# Substitutions in a nanobody against an Actinomyces iron chaperone

The target is an iron chaperone from Actinomyces: MTTPIDDYLAGLGEADREALEQLRSTILVVIPGATERLAYNLPAFRVAGKVLARFAAYKDHLSYFPHSGTVLAGIEPGLLEGLDHASKGTLRFGVDTPLAPELVEALIRAKAREVGLDLAPSTS

The starting nanobody, numbered sequentially along its chain, is: QVQLVETGGGLVQPGGSLRLSCTASGFIIKYLKMTWYRQAPGKQRELVAVIRGGDGSTNYTDSVRGRFTISRDNTKNMVYLQMNSLKPEDTAVYYCNVGLLSSWGQGTQVTVSS

Folding the sequences together gives this model.
Amino acid sequence: MTTPIDDYLAGLGEADREALEQLRSTILVVIPGATERLAYNLPAFRVAGKVLARFAAYKDHLSYFPHSGTVLAGIEPGLLEGLDHASKGTLRFGVDTPLAPELVEALIRAKAREVGLDLAPSTS
Amino acid sequence: QVQLVETGGGLVQPGGSLRLSCTASGFIIKYLKMTWYRQAPGKQRELVAVIRGGDGSTNYTDSVRGRFTISRDNTKNMVYLQMNSLKPEDTAVYYCNVGLLSSWGQGTQVTVSS
Repeated sequence: MTTPIDDYLAGLGEADREALEQLRSTILVVIPGATERLAYNLPAFRVAGKVLARFAAYKDHLSYFPHSGTVLAGIEPGLLEGLDHASKGTLRFGVDTPLAPELVEALIRAKAREVGLDLAPSTS
Repeated sequence: QVQLVETGGGLVQPGGSLRLSCTASGFIIKYLKMTWYRQAPGKQRELVAVIRGGDGSTNYTDSVRGRFTISRDNTKNMVYLQMNSLKPEDTAVYYCNVGLLSSWGQGTQVTVSS
């Protein structure tokens, strides 16, 4: 079974695809009930009609889109240490500098709070 | 959909061995920390073994160190727990988990009894 995100990833070079498969797996574990869609032609993960995670590949970097300075302001600063462009609603990263799973979880939960969703707490 | 399914439990005599399997669906385990927990009747769930994403380094609670081995097969998307020299105090329901999940699976029962 293929999803629109499968199709998006299949069009990428191998290194970008593998890096975003890693990010996708982390997102799906944090929000296992999410629907995988494209929004404006980019991968998006929806829960209860709200987009909680988005990412993209570009020519020279990968991006995660919190789409809110408020989301980033709520993230513990140590989790953002060493990231380029951790402001202005976009986090850039590379195939060799993946986003830590703990950061991805924090970003999703902060976005859920912003949009008024209560996610179940993690088992750990 | 994201799912972890534990299998391989059973009844075994003290000193015996069992191998538990955890099959993951809907995500790729290669990049994630995977953990076995156990829960004996009337007790809290406790950590048993951890295998880290990436380098695959492992750690164990003291009561099982040297007897249990956690491993994974990334091509099958599975995690294993090899349990040797089993003791009655190892009797429990065993659970596989990734700490970011919000729920537990059914687990697999291990009973060590003469």

Every structure and effect described here comes from computational prediction rather than measurement.

## S103->R

Is a colleague right to expect that the S103->R variant binds more poorly than the incumbent, our best design so far? Yes, binding is predicted to weaken.

The binder's S103, in CDR3, only grazes T123 in the target's tail. The arginine variant cannot be placed reliably, and so light a contact does little to explain the loss. We keep the starting design.

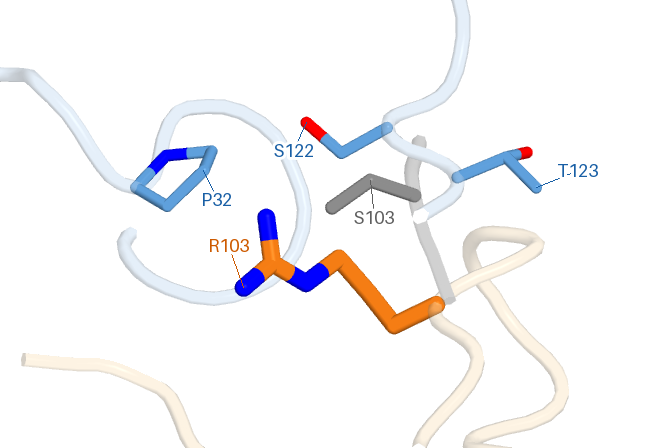
S103->R near target P32, S122 and T123, with the old side chain gray, the new one orange and target residues blue. In every panel, a dashed line is a polar contact in that particular model; the text counts only contacts that most of the models share.

## L32->F

If the binder carried L32->F, would its binding get stronger? No, it is predicted to weaken sharply.

This CDR1 leucine brushes target T26, V29 and P101. With phenylalanine, the model settles on no trustworthy arrangement. A lightly touching residue need not have room to grow, and the rigid ring may fit poorly against these helices. Leucine stays.

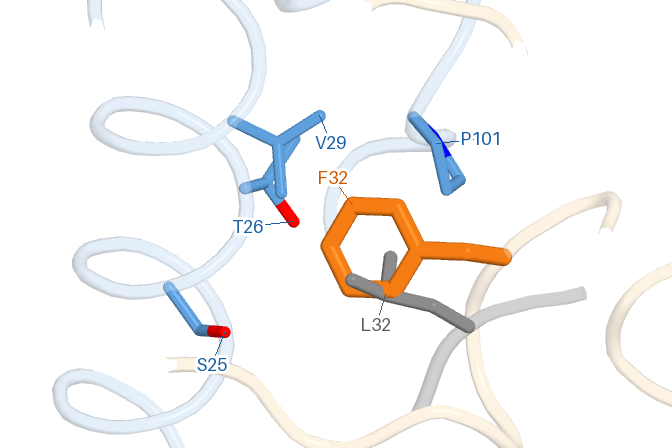
L32->F beside target S25, T26, V29 and P101.

## L100->Y

Would L100->Y compromise the binder's hold? Yes, the modelled hold loosens.

The binder's L100, in CDR3, rests against target V29, V30 and E105, where a flexible hydrocarbon side chain suits the valines. The tyrosine variant's placement is uncertain, but its greater bulk and polar tip may suit this patch less well. The incumbent stands.

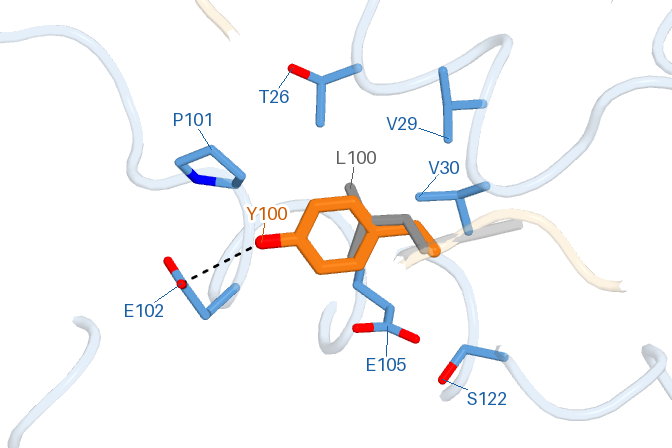
L100->Y among target V29, V30, P101 and E105.

## Y31->T/L100->V

Would Y31->T/L100->V strengthen the grip? No, the predicted grip is weaker.

In CDR1, the binder's Y31 hydrogen-bonds to target E18 and lies against Q22, while its L100 covers the target's valines. Both replacements are shorter and might fall short of those partners. With no dependable pose and both changes made at once, this trial cannot apportion the loss. Neither is kept.

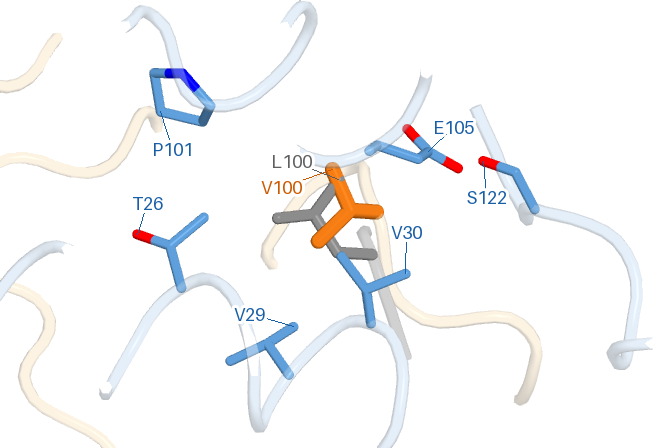
L100->V near target V29, V30, P101 and E105.

## L101->P

Is complex formation favoured or disfavoured by L101->P? It is strongly disfavoured in the prediction.

The side chain of the binder's L101, in CDR3, meets target V29 and P32, and its backbone hydrogen-bonds with target T123. Proline has no amide hydrogen to donate and restricts the backbone, so it could disrupt that pairing. This is an inference, since the variant has no reliable pose. We retain leucine.

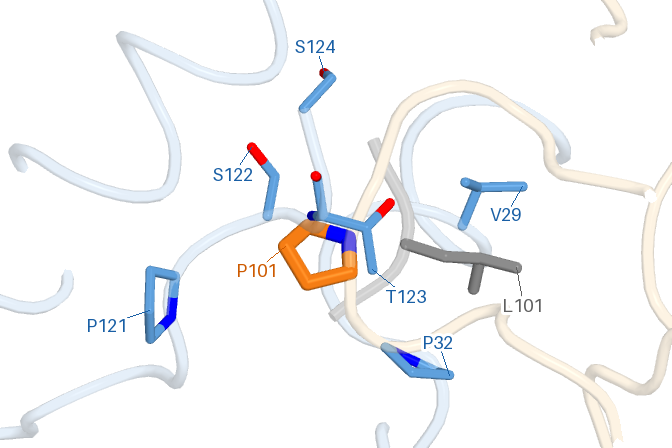
L101->P laid onto the earlier design's pose, near target V29, P32 and T123.

## L32->V

Should we agree with someone who expects L32->V to bind more poorly than the incumbent? Yes, the computed binding is weaker.

Valine is shorter than leucine and branches nearer the backbone, so it may lose the light touch on target T26, V29 and P101, though its placement is unresolved. Since both a larger and a smaller hydrophobic residue lose, shape seems to matter here. Leucine remains.

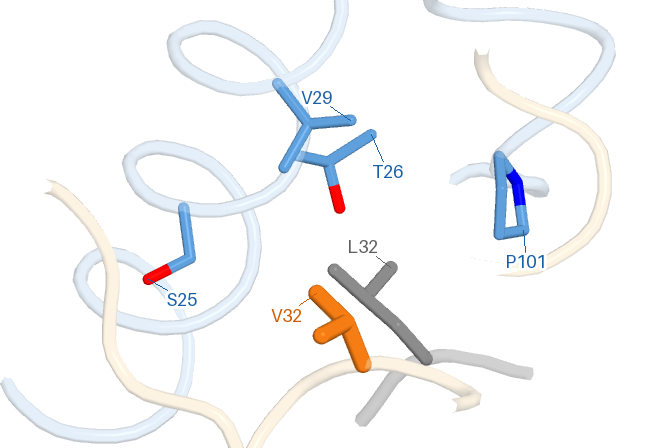
L32->V beside target S25, T26, V29 and P101.

## Y31->F/K33->V

Would a binder carrying Y31->F/K33->V bind more tightly? No, it is expected to bind far more weakly.

Phenylalanine lacks the hydroxyl that the binder's Y31 offers to target E18. Its CDR1 neighbour K33 has no lasting contact with the target, so any effect of removing that charge may be indirect. The variant yields no convincing complex, and we cannot separate the substitutions. Both are discarded.

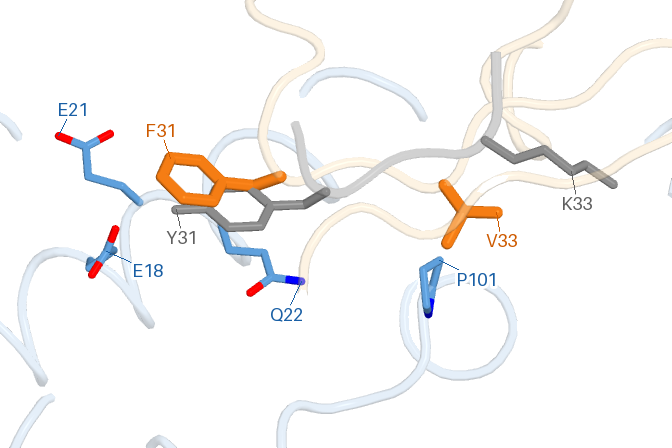
Y31->F/K33->V with target E18, E21, Q22 and P101.

## Y31->T

Is Y31->T likely to compromise the hold on the target? Probably not, as the predicted hold stays about the same.

Threonine gives up the hydrogen bond to target E18 but forms one to Q22, which it also lies against. Elsewhere, the binder's I28 gains packing against target Q22 and S25, while its V98 loses touch with target V29. These exchanges appear to balance, which points to L100->V, or the combination, as the trouble in Y31->T/L100->V. A tie leaves the incumbent in place.

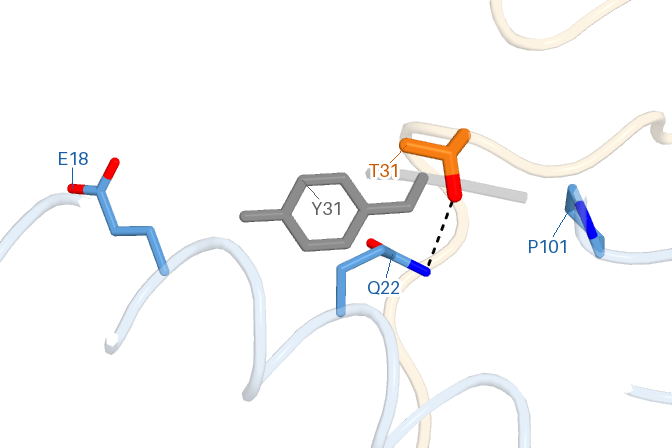
Y31->T near target E18, Q22 and P101.

## G26->A/L32->S

Does G26->A/L32->S tighten the grip? No, the modelled grip is much weaker.

The binder's G26, in CDR1, skims target L28, and alanine would reduce its backbone freedom. Serine at binder position 32 puts a small polar group where leucine approached target T26, V29 and P101. Either could matter, and there is no credible pose to consult. The pair is dropped.

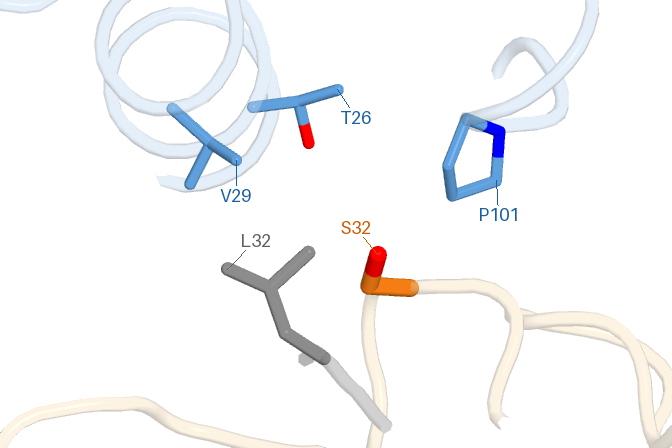
L32->S near target T26, V29 and P101.

## F27->G

Does F27->G favour or disfavour the complex? The prediction heavily disfavours it.

The ring of the binder's F27, in CDR1, lies across target S25 and V29, which sit a helical turn apart. Glycine removes that cover and makes the loop more flexible. The variant's position is undetermined, but the size of the loss suggests that the ring is an anchor. We keep it.

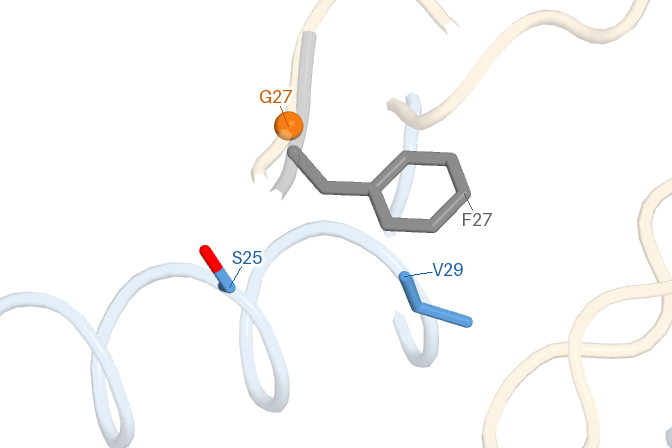
F27->G laid onto the earlier design's pose, beside target S25 and V29.

## L101->V

Is it fair to suspect that L101->V binds less well than the incumbent? Yes, predicted binding falls.

Unlike proline, valine can still offer a backbone amide to target T123, which may be why this loss is milder. Its short side chain might nevertheless struggle to reach target V29 and P32. The modelled placement is too doubtful to confirm either idea, and leucine stays.

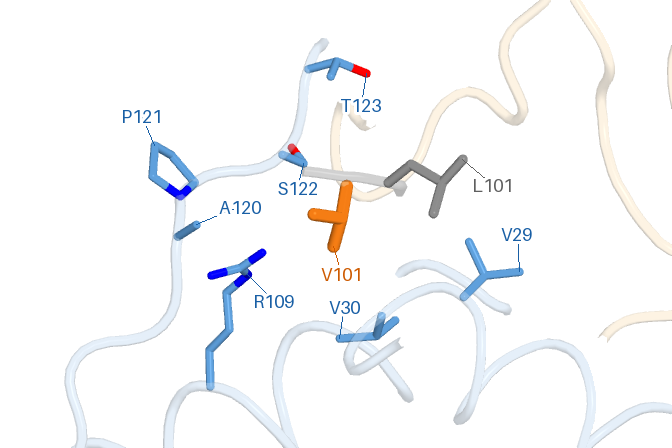
L101->V laid onto the earlier design's pose, near target V29, V30 and T123.

## I28->Y

With I28->Y, would binding get stronger? Yes, it is predicted to strengthen.

The binder's I28, in CDR1, holds target S25 through a backbone hydrogen bond. Tyrosine preserves that bond and adds packing against target E21. Although glutamate ends in a charge, its stem offers a surface for a ring to lean on, which plausibly explains the gain. This variant becomes the incumbent.

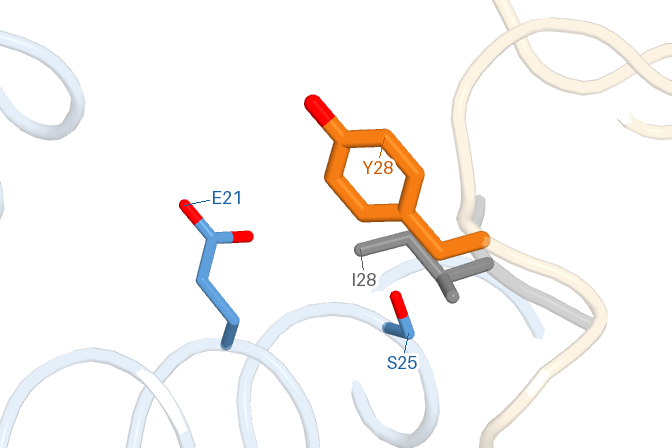
I28->Y beside target E21 and S25.

## F27->T/L32->T

Would F27->T/L32->T put the hold at risk? Yes, the computed hold deteriorates badly.

In the new incumbent, the binder's L32 sits firmly against target S25, T26 and V29, while its F27 also covers S25 and V29. The threonines shrink this hydrophobic surface and make it more polar, and no secure pose emerges. The result agrees with earlier losses at both positions without isolating either. We keep neither.

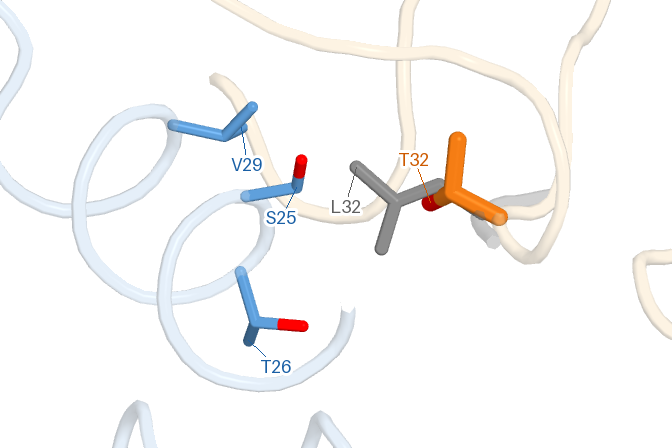
L32->T laid onto the earlier design's pose, near target S25, T26 and V29.

## Y31->F/S102->N

Can Y31->F/S102->N improve the grip? No, the predicted grip weakens greatly.

The binder's Y31 now lies along target E21 and Q22 and still hydrogen-bonds to E18, which phenylalanine's ring cannot do. In CDR3, the binder's small S102 nestles against target A120, where asparagine might be crowded. The variant cannot be positioned with assurance, so the share of each is unknown. The incumbent is unchanged.

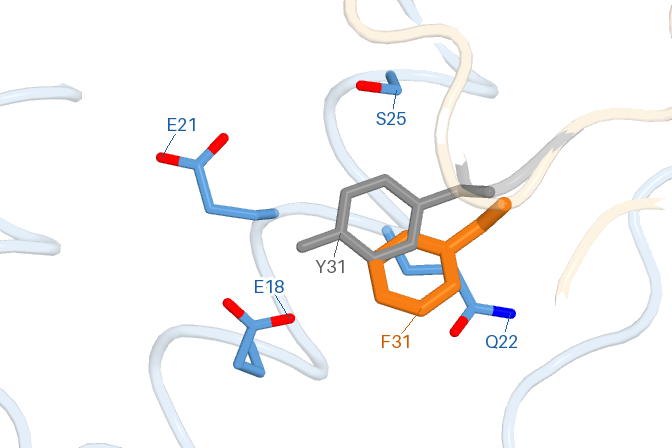
Y31->F laid onto the earlier design's pose, near target E18, E21, Q22 and S25.

## Y31->F

Is the complex favoured or disfavoured by Y31->F alone? It is predicted to be disfavoured.

Phenylalanine rests against target E18, E21 and Q22, but the hydrogen bond to E18 is gone. Recall that threonine, which found another partner in Q22, held level, so a hydroxyl seems useful on this polar stretch of helix. The loss is smaller than with Y31->F/S102->N, suggesting that asparagine added harm there. Tyrosine is retained.

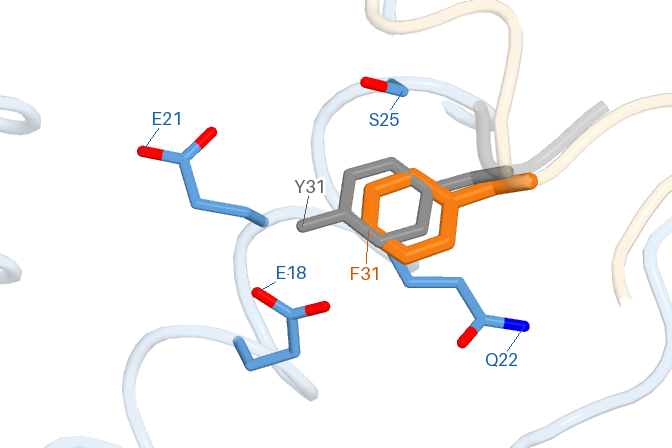
Y31->F beside target E18, E21, Q22 and S25.

## G99->Y

Would a colleague be right that G99->Y binds more poorly than the incumbent? No, it is predicted to bind far more strongly.

The binder's G99, in CDR3, makes backbone hydrogen bonds with target S124. Tyrosine gives these up, but packs against target P101, E102 and S124 and hydrogen-bonds to E102. Next door, the binder's L100 exchanges its contact with target V29 for one with target P101. The likely benefit is that a position with no side chain now engages a second helix with both ring and hydroxyl. The new incumbent carries I28->Y/G99->Y.

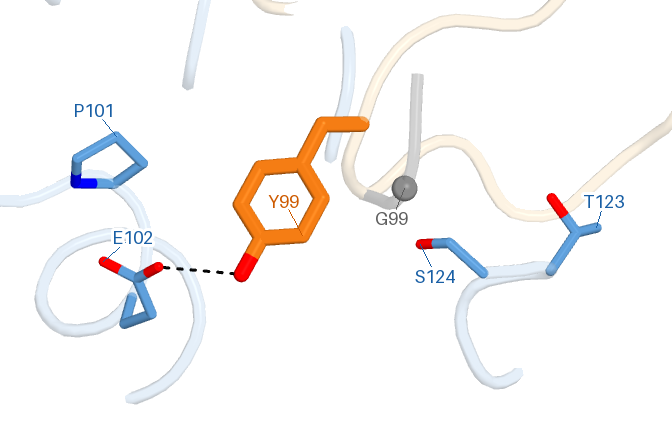
G99->Y among target P101, E102, T123 and S124.

## Y31->F with Y99 present

If this incumbent carried Y31->F, would binding get stronger? No, the modelled binding weakens again.

As before, the ring lies against target E18, E21 and Q22 without the hydrogen bond to E18. The change in CDR3 apparently does not remove the cost of losing that hydroxyl. The incumbent stands.

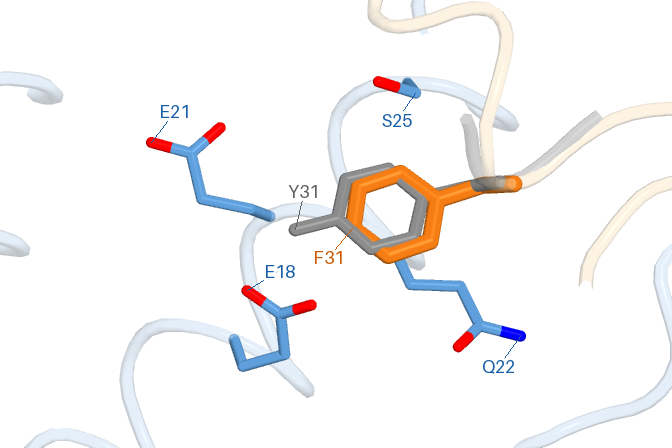
Y31->F near target E18, E21, Q22 and S25.

## Y31->F/L101->Y

Would Y31->F/L101->Y compromise the hold? That is unlikely, since the predicted hold tightens.

The binder's F31 once more trades the E18 hydrogen bond for packing. Its Y101 keeps leucine's contacts with target V29 and P32 and the backbone bonds with T123. Because Y31->F alone loses on this same incumbent, we infer that the gain comes from L101->Y, by itself or in combination. The unchanged partners do not explain it, although a broad ring may cover valine and proline more fully. Both substitutions are carried forward.

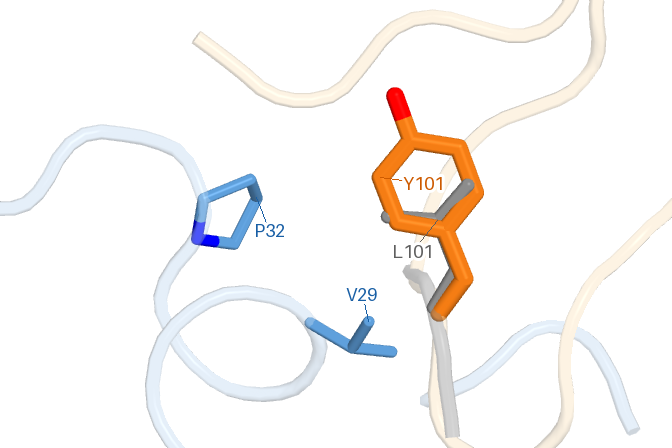
L101->Y beside target V29 and P32.

## What this target wants from a binder

The best design overall carries I28->Y/Y31->F/G99->Y/L101->Y. It is predicted to bind far better than the starting nanobody, with a confidently modelled interface.

Its sequence is: QVQLVETGGGLVQPGGSLRLSCTASGFYIKFLKMTWYRQAPGKQRELVAVIRGGDGSTNYTDSVRGRFTISRDNTKNMVYLQMNSLKPEDTAVYYCNVYLYSSWGQGTQVTVSS

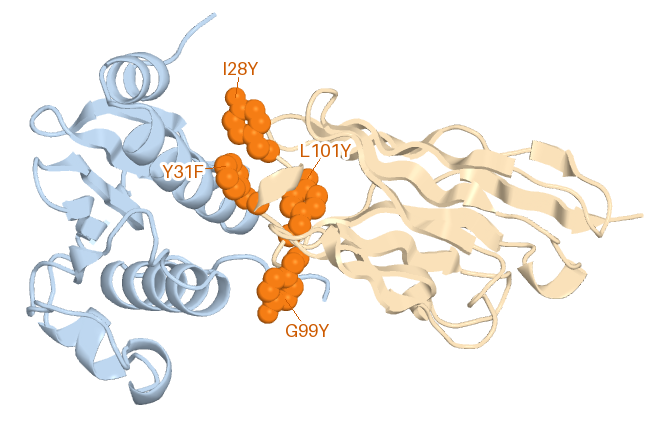
The whole final complex, with the target pale blue, the binder pale orange and side chains that differ from the start as orange spheres.

The predictions favour hydrophobic cover around target V29, supplied by binder F27, L32, V98 and Y101. Position 27 appears to need its bulk, and leucine outperforms both phenylalanine and valine at 32. Leucine is also preferred at binder position 100, against target V30, P101 and E105.

Around that centre, they favour tyrosines that reach more of the target: binder Y99 against E102 and S124, which gives the largest gain, and binder Y28 against E21. Near target E18, binder K30 keeps a salt bridge, though it was never varied. A hydroxyl at binder position 31 seems helpful despite the final phenylalanine, and Y31 together with Y101 remains untested.

Along the target's tail, the favoured design keeps hydrogen bonds to T123 from binder N97 and the backbone of Y101, with a small S102 against target A120. The predictions argue against proline or valine at binder position 101, tyrosine at 100, arginine at 103, and shrinking the hydrophobic side chains at 27 and 32.